# Variants of a nanobody against a zinc transport ATP-binding protein

The target is the zinc transport system ATP-binding protein from Eubacteriales.

Target sequence: MKYMENIVLRGEKISFSYDGVKVLKDCSFSVGNRDFAAVVGSNGAGKSTLLKICLGLLKPDQGNIWLFENSIDKFEEWDKIGYVPQRIMNLNLGFPATVEEVVSAPLHTSKKLKNLTKNEKKNLTDKSLEAVGMSQYRNRLIGRLSAGQQQRIFIAKALVSSPQLLFLDEPTTGIDNKTEEDFYKLIYKLNKDDGITIVMVTHDYTDIKSMVNRVIQISDGGISDKIHKDEDGDKK

Starting nanobody, numbered sequentially along the chain: EVQLVESGGGLVQPGRSLTLSCAASGFTISDSMVGWYRQAPGKQRELVAAIYGTSTTYADSVKGRFTISRDNAKNSIYLQMNSLRPEDTALYYCAAFDLDSLELYWGQGTQVTVSS

This is the structural model for those sequences.
């Protein structure tokens, strides 16, 4: 039986302006199921703006977004979507929350997930912490963790609903190079082993080239959507 | 749109009390890490008190004198400041950290001046 490509994210003719300055101009792109897609471009090119439009957090001036073949205006299955926004700085500001409290938070406020039993919520939290290698820190205060450990906790939080599509906005900002490499391996494992579709905004395409199969390039407000050719991009 | 609006600052004599209020809109404080920070002239902004769920944290310099609380129905947090000292003089900021967006939001600040 022939496998068919399923599109989980599609943008068509997306345009957007801040204060009359066009940031995105007639942008079209798609992301298939199980893709590892990189959104690349210079700082200020519109990468985070595009991501926010895909998430329904900004309304485009023109064009349409579809998530799992549903128009963004009608999309209701938000438990299928994980989002790790661009991390602001260090969280060692005396936060009194434990790792377990942070990771499990979406299970207590989601309309679709709040009716889970206490045991089901615990199992989802445990599974999410295991996926990022942080189970031993469940009772630790998040403010006592390193920046890289905190990033893993925010990924665990985004995974706790068992999403099918994960958006990451410059997730290695403020993390050293060694920790950055370990982070990319973690995200690749989620994509390869768990089949999660990844859309990652990054400036560092070269370091993840072997992991990425789709490149969405933004330059001068325009967009280029290219499938990473298997033979050419794989560098066998 | 997230907004944090502080009130209750002012000039007060040492040893007296003051209550700061912060009204939040655009998010629910019961699901957020919220708190009070202060910045004295020429110094870095520092944590005064924070609350998440039932857990609270206080700076050592204010323990026993200040109490943070919240009213989820009014979507507001409060800082009760007792036994005020001249070193408590600062611009006081309400802050909230949204665990979903990973955004840290600040109010505009309210001035507290403790002087005879």
């Amino acid at each position: 039986m022939k496998y068919m490509e399923n599109i989980v994210l599609r943008g068509e003719k997306i345009s957007f302006s801040y204060d009359g300055v066009k940031v995105l101009k007639d942008c079209s792109f798609s992301v298939g199921n199980r893709d590892f897609a990189a959104v690349v471009g210079s700082n200020g090119a519109g990468k985070s703006t595009l991501l926010k439009i895909c998430l329904g957090l900004l309304k485009p001036d023109q064009g349409n977004i579809w998530l799992f073949e549903n128009s963004i205006d009608k999309f209701e299955e938000w438990d299928k979507i994980g989002y790790v926004p661009q991390r602001i700085m260090n969280l060692n500001l005396g936060f009194p929350a434990t790792v377990e409290e942070v990771v499990s938070a979406p299970l207590h406020t989601s309309k679709k997930l709040k009716n889970l039993t206490k045991n089901e919520k615990k199992n989802l939290t445990d599974k999410s912490l295991e996926a990022v290698g942080m189970s031993q820190y469940r009772n630790r205060l998040i403010g006592r963790l390193s920046a890289g450990q905190q990033q893993r906790i925010f990924i665990a939080k985004a995974l706790v609903s068992s999403p099918q599509l994960l958006f990451l906005d410059e997730p290695t900002t403020g993390i050293d190079n060694k920790t950055e490499e370990d982070f990319y391996k973690l995200i690749y494992k989620l994509n390869k082993d768990d089949g999660i579709t990844i859309v990652m905004v990054t400036h560092d395409y070269t370091d993840i080239k072997s992991m990425v199969n789709r490149v969405i390039q933004i330059s001068d407000g325009g967009i280029s959507d290219k499938i990473h050719k298997d033979e050419d991009g794989d560098k066998k | 749109e997230v907004q944090l609006v502080e009130s209750g600052g002012g000039l007060v004599q040492p040893g007296r009390s003051l209550t700061l209020s912060c009204a939040a809109s655009g998010f629910t404080i019961s699901d957020s890490m919220v708190g009070w920070y202060r910045q004295a002239p020429g110094k870095q902004r520092e944590l005064v008190a924070a609350i998440y769920g039932t857990s609270t944290t206080y700076a050592d310099s204010v323990k026993g004198r200040f109490t943070i609380s919240r009213d989820n129905a009014k979507n507001s947090i409060y800082l009760q400041m007792n036994s005020l000292r001249p070193e408590d003089t600062a611009l006081y900021y309400c802050a909230a950290f949204d665990l979903d967006s990973l955004e840290l939001y600040w109010g505009q600040g309210t001035q507290v001046t403790v002087s005879s």

All structures and outcomes here are computed rather than measured, with each effect judged at a predicted interface.

Variant 1. M33V/S101V seems not to matter for predicted binding. Valine replaces a flexible methionine in the binder's CDR1 and a small polar serine in CDR3. Neither design can be placed reliably on the target, so contacts cannot explain the tie. The starting design remains the parent, the best design so far, on which the next change is made.

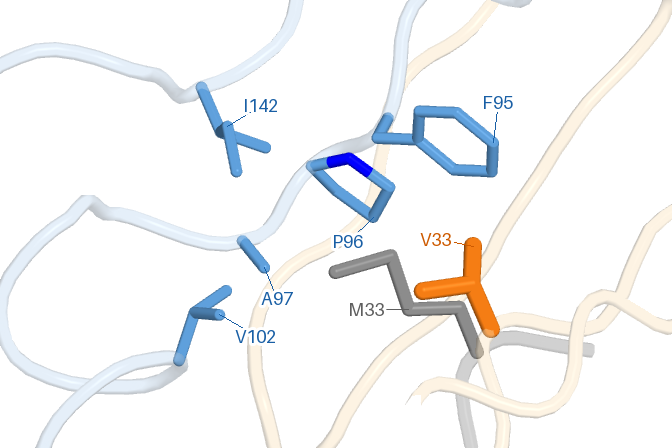
M33V, with the old side chain in gray, the new one in orange, and target residues F95, P96, A97, V102 and I142 in blue. Throughout, dashed lines are the polar contacts of just the one model drawn; only those that persist from model to model count as bonds in the text.

Variant 2. With L99S, affinity for the target is expected to decrease. The change trades a hydrophobic CDR3 side chain for a small hydroxyl-bearing one. Lost nonpolar surface may be the cause, although neither design has a dependable bound structure in which to check this. The parent is kept.

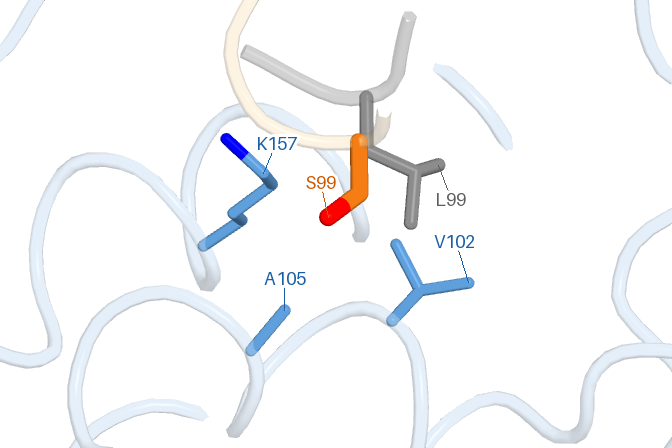
L99S, shown with target residues V102, A105 and K157.

Variant 3. With F97D, computed binding comes out weaker than for the parent. An aromatic ring in CDR3 gives way to a short carboxylate, which is costly to remove from water. Both designs again sit uncertainly on the target, so a need for hydrophobic bulk here is only an inference. The binder keeps F97.

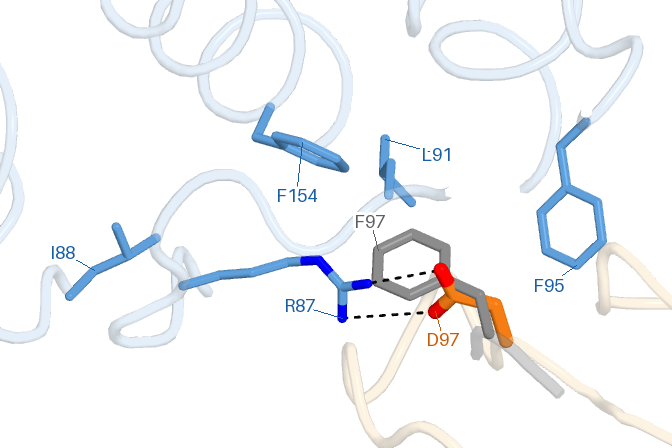
F97D, shown with target residues R87, I88, L91, F95 and F154.

Variant 4. The binder with V34L is predicted to outbind the parent. The complex now takes on a defined arrangement, in which the new CDR1 leucine only grazes target F95. So slight a contact hardly explains the gain, and the change may instead act on the shape of the binder's loops. V34L is carried forward.

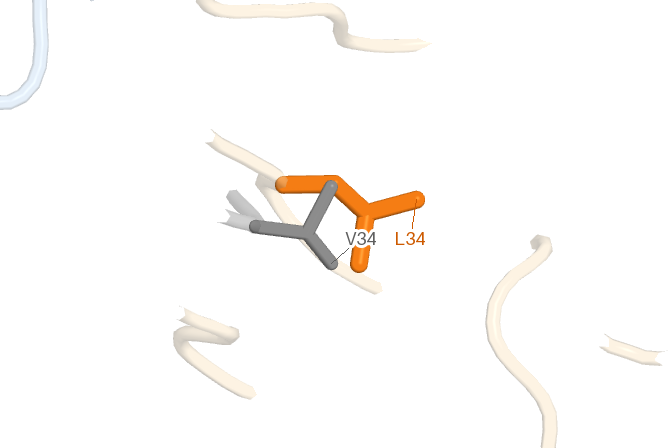
V34L, with no target residue near enough to be drawn.

Variant 5. D31F/D100W lowers predicted affinity. In the parent, binder D31 in CDR1 brushes target T109, while binder D100 in CDR3 forms a salt bridge with target K157. Tryptophan cannot keep that charge pair, and with two new aromatic side chains the binder no longer has a reliable placement. Added bulk or lost charge could be responsible, and neither change can be blamed alone. Both are dropped.

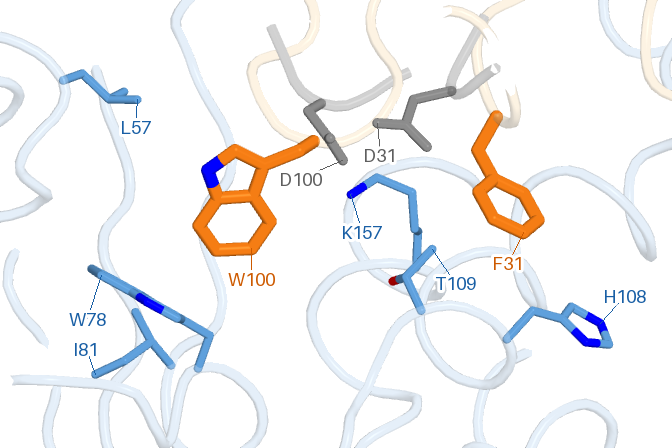
D31F/D100W, shown with target residues L57, W78, I81, H108, T109 and K157.

Variant 6. In the models, L99H appears to compromise binding severely. The parent's L99 rests against target V102 and makes a backbone hydrogen bond to target K157. With histidine, the bound arrangement becomes uncertain. Serine also fares worse here, which suggests that this site prefers an aliphatic side chain to a polar one. The leucine stays.

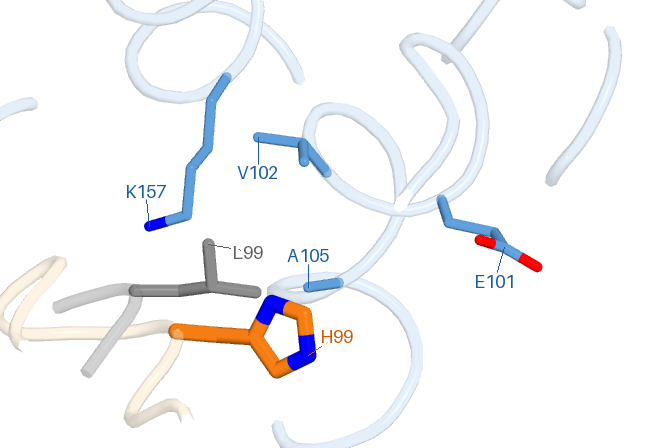
L99H, shown with target residues E101, V102, A105 and K157.

Variant 7. A95F seems to hurt predicted binding badly. Binder A95, at the base of CDR3, has no consistent contact with the target, yet the variant loses its defined position in the complex. No lost contact at this residue accounts for that. A phenyl ring may crowd the nanobody's own structure and displace the loop that follows. The change is discarded.

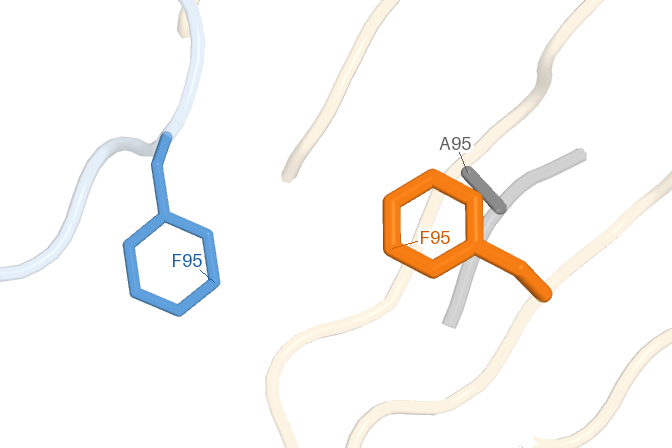
The binder change A95F, shown with target residue F95.

Variant 8. With L104A, affinity is predicted to fall. In the parent, L104 of CDR3 lies against target L93 and F95, a nonpolar surface well suited to leucine. The variant cannot be placed with confidence, plausibly because a methyl group is too short to cover those side chains. The binder retains L104.

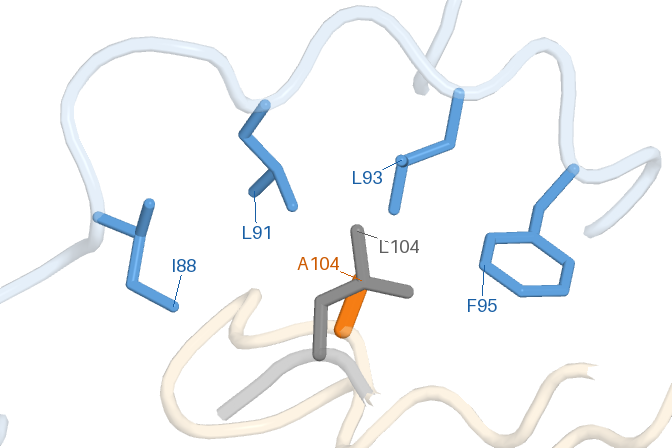
L104A, laid onto the parent's pose, with target residues I88, L91, L93 and F95.

Variant 9. With F97W/L99Q, modelled binding comes out far weaker than for the parent. Binder F97 nestles among target L91, F95 and F154, and binder L99 meets target V102 and K157. With both replaced, no trustworthy complex emerges. Tryptophan may be too large for the hydrophobic cluster, and glutamine is another polar replacement for the leucine, but their effects cannot be separated. Neither is kept.

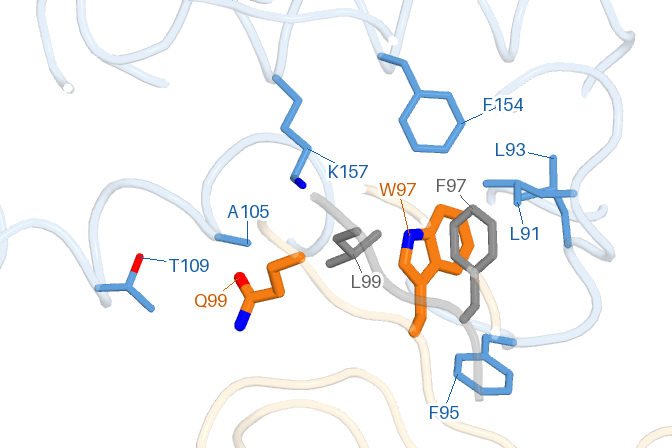
F97W/L99Q, shown with target residues L91, L93, F95, A105, T109, F154 and K157.

Variant 10. The binder with D100G/L104P is predicted to underperform the parent by a wide margin. It gives up both the salt bridge to target K157 and the leucine that covers target L93 and F95, and its position on the target is unresolved. Glycine loosens a backbone while proline restricts it, so the pair may also distort CDR3. The parent stands.

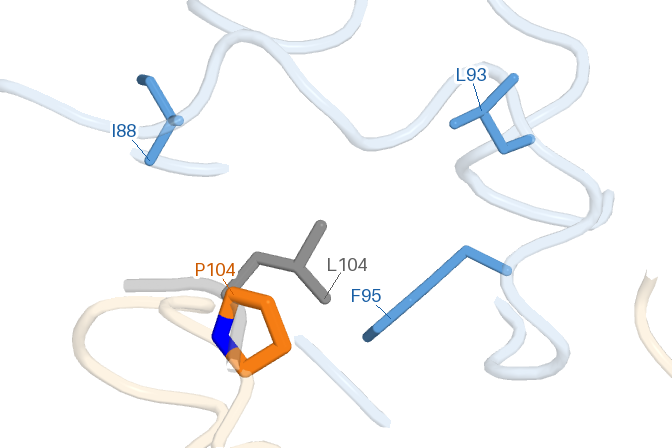
L104P, shown with target residues I88, L93 and F95.

Variant 11. D31N raises predicted affinity greatly. The binder's aspartate lightly touches target T109, and the asparagine, similar in size but neutral, lightly touches both A105 and T109. These contacts are too faint to explain so large a gain, though a neutral amide may be easier to accommodate beside this target helix. Elsewhere, the salt bridge from binder D100 to target K157 disappears, so a favorable prediction does not require it. D31N joins V34L in the parent.

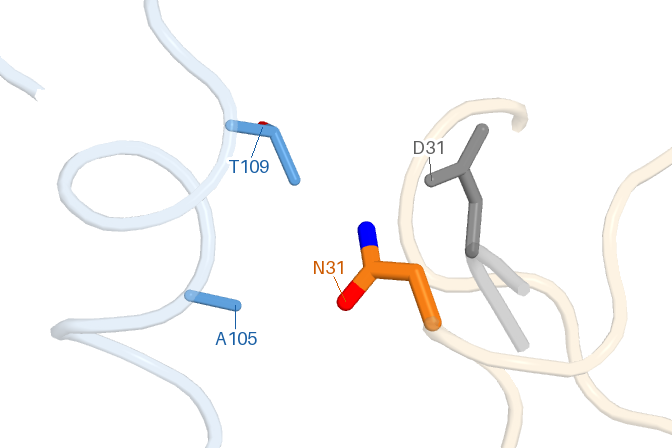
D31N, shown with target residues A105 and T109.

Variant 12. By computation, L34N/T57N appears to boost binding. At binder position 34, asparagine skims target F95 just as leucine does. In CDR2, binder T57 has only glancing contact with target G94 and P96, whereas N57 forms a hydrogen bond to the backbone of G94. Glycine leaves its backbone accessible, and the longer amide side chain can reach it. That bond is a plausible source of the gain, but neither change is tested alone. Both are carried forward.

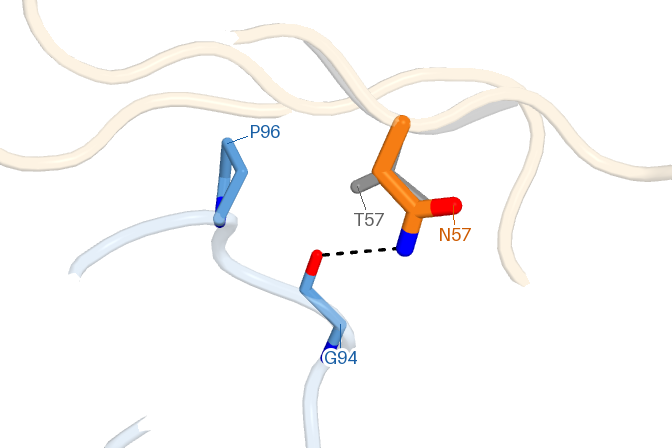
T57N, shown with target residues G94 and P96.

Variant 13. Y52V seems to do great harm to predicted binding. The parent's Y52, in CDR2, lies across target P96, A97 and E101, and the valine variant has no dependable bound structure. Aromatic rings often stack well on proline, and a short, branched side chain probably cannot span the same surface. The tyrosine is retained.

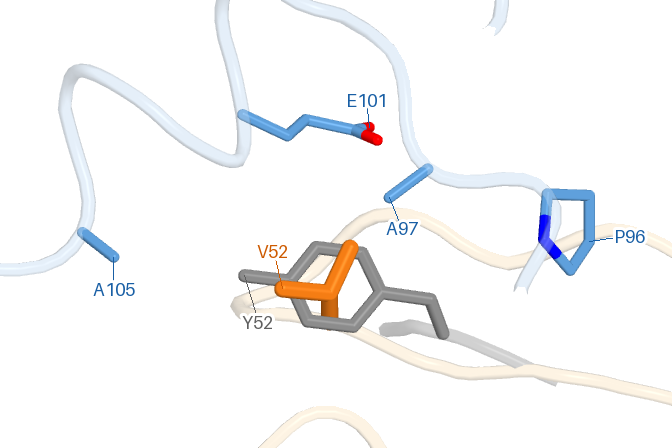
Y52V, shown with target residues P96, A97, E101 and A105.

Variant 14. With L99D/L102K, affinity is expected to drop sharply. In the current parent, L99 leans on target K157 and keeps its backbone hydrogen bond to that residue, while binder L102 fits against target P85, I88 and F154. The variant cannot be reliably positioned. Aspartate might seem a natural partner for the target lysine, but the cost of burying two charges probably outweighs any attraction. The share of each change is unknown, and both are rejected.

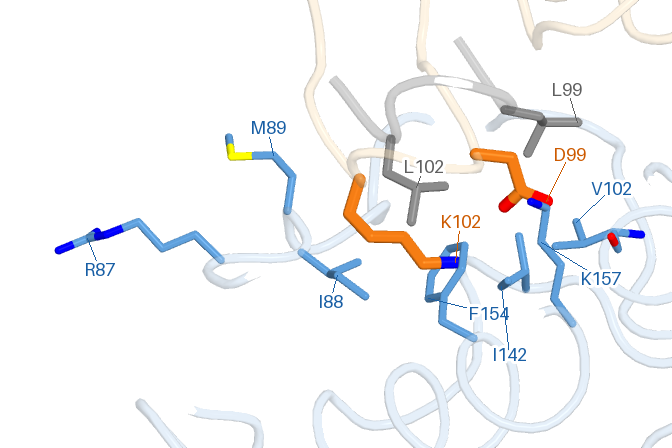
L99D/L102K, laid onto the parent's pose, with target residues R87, I88, M89, V102, I142, F154 and K157.

The best design overall is variant 12, which differs from the start by D31N/V34N/T57N. It is predicted to bind far better than the starting nanobody, and its modelled interface carries moderate confidence.

Final sequence: EVQLVESGGGLVQPGRSLTLSCAASGFTISNSMNGWYRQAPGKQRELVAAIYGTSTNYADSVKGRFTISRDNAKNSIYLQMNSLRPEDTALYYCAAFDLDSLELYWGQGTQVTVSS

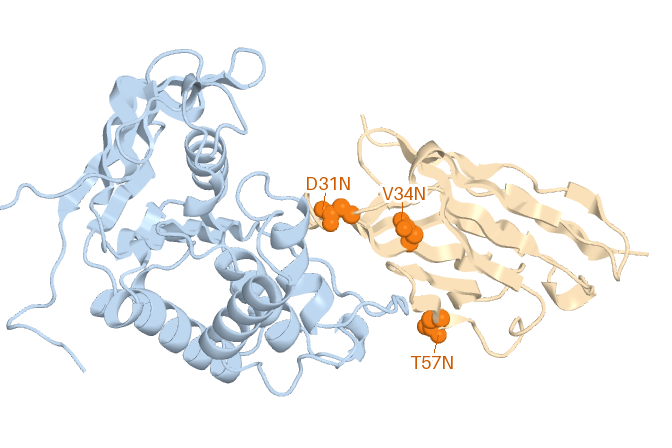
The whole final complex, with the target in pale blue, the binder in pale orange, and the side chains that differ from the start as orange spheres.

The predictions favor a binder that covers the target's largely hydrophobic loop region from P85 to A97 and the helical surface around F154 and K157. In CDR3, they favor phenylalanine at 97 against target L91, F95 and F154. They also favor leucines at 99, 102 and 104: the first against target K157, the second against P85, I88 and F154, and the third against M89 and L93. The evidence for position 102 rests on its contacts and one paired change.

In CDR2, the preference is for a broad aromatic at 52, over target P96, A97 and E101, and probably an amide at 57 to reach the backbone of target G94. In CDR1, neutral asparagine is strongly preferred to aspartate at 31. Binder M33, A50 and S55 add packing along target F95 to A97. Framework residues Y37 and W106 lie against target L93, with Y37 also hydrogen bonding to its backbone. None of these five supporting positions is varied alone.

The predictions disfavor polar or charged replacements for the hydrophobic CDR3 contacts, shorter side chains at binder positions 52 and 104, and a bulky ring at binder position 95. Overall they favor an intact nonpolar face supported by neutral hydrogen bonds, with no need for a salt bridge to target K157.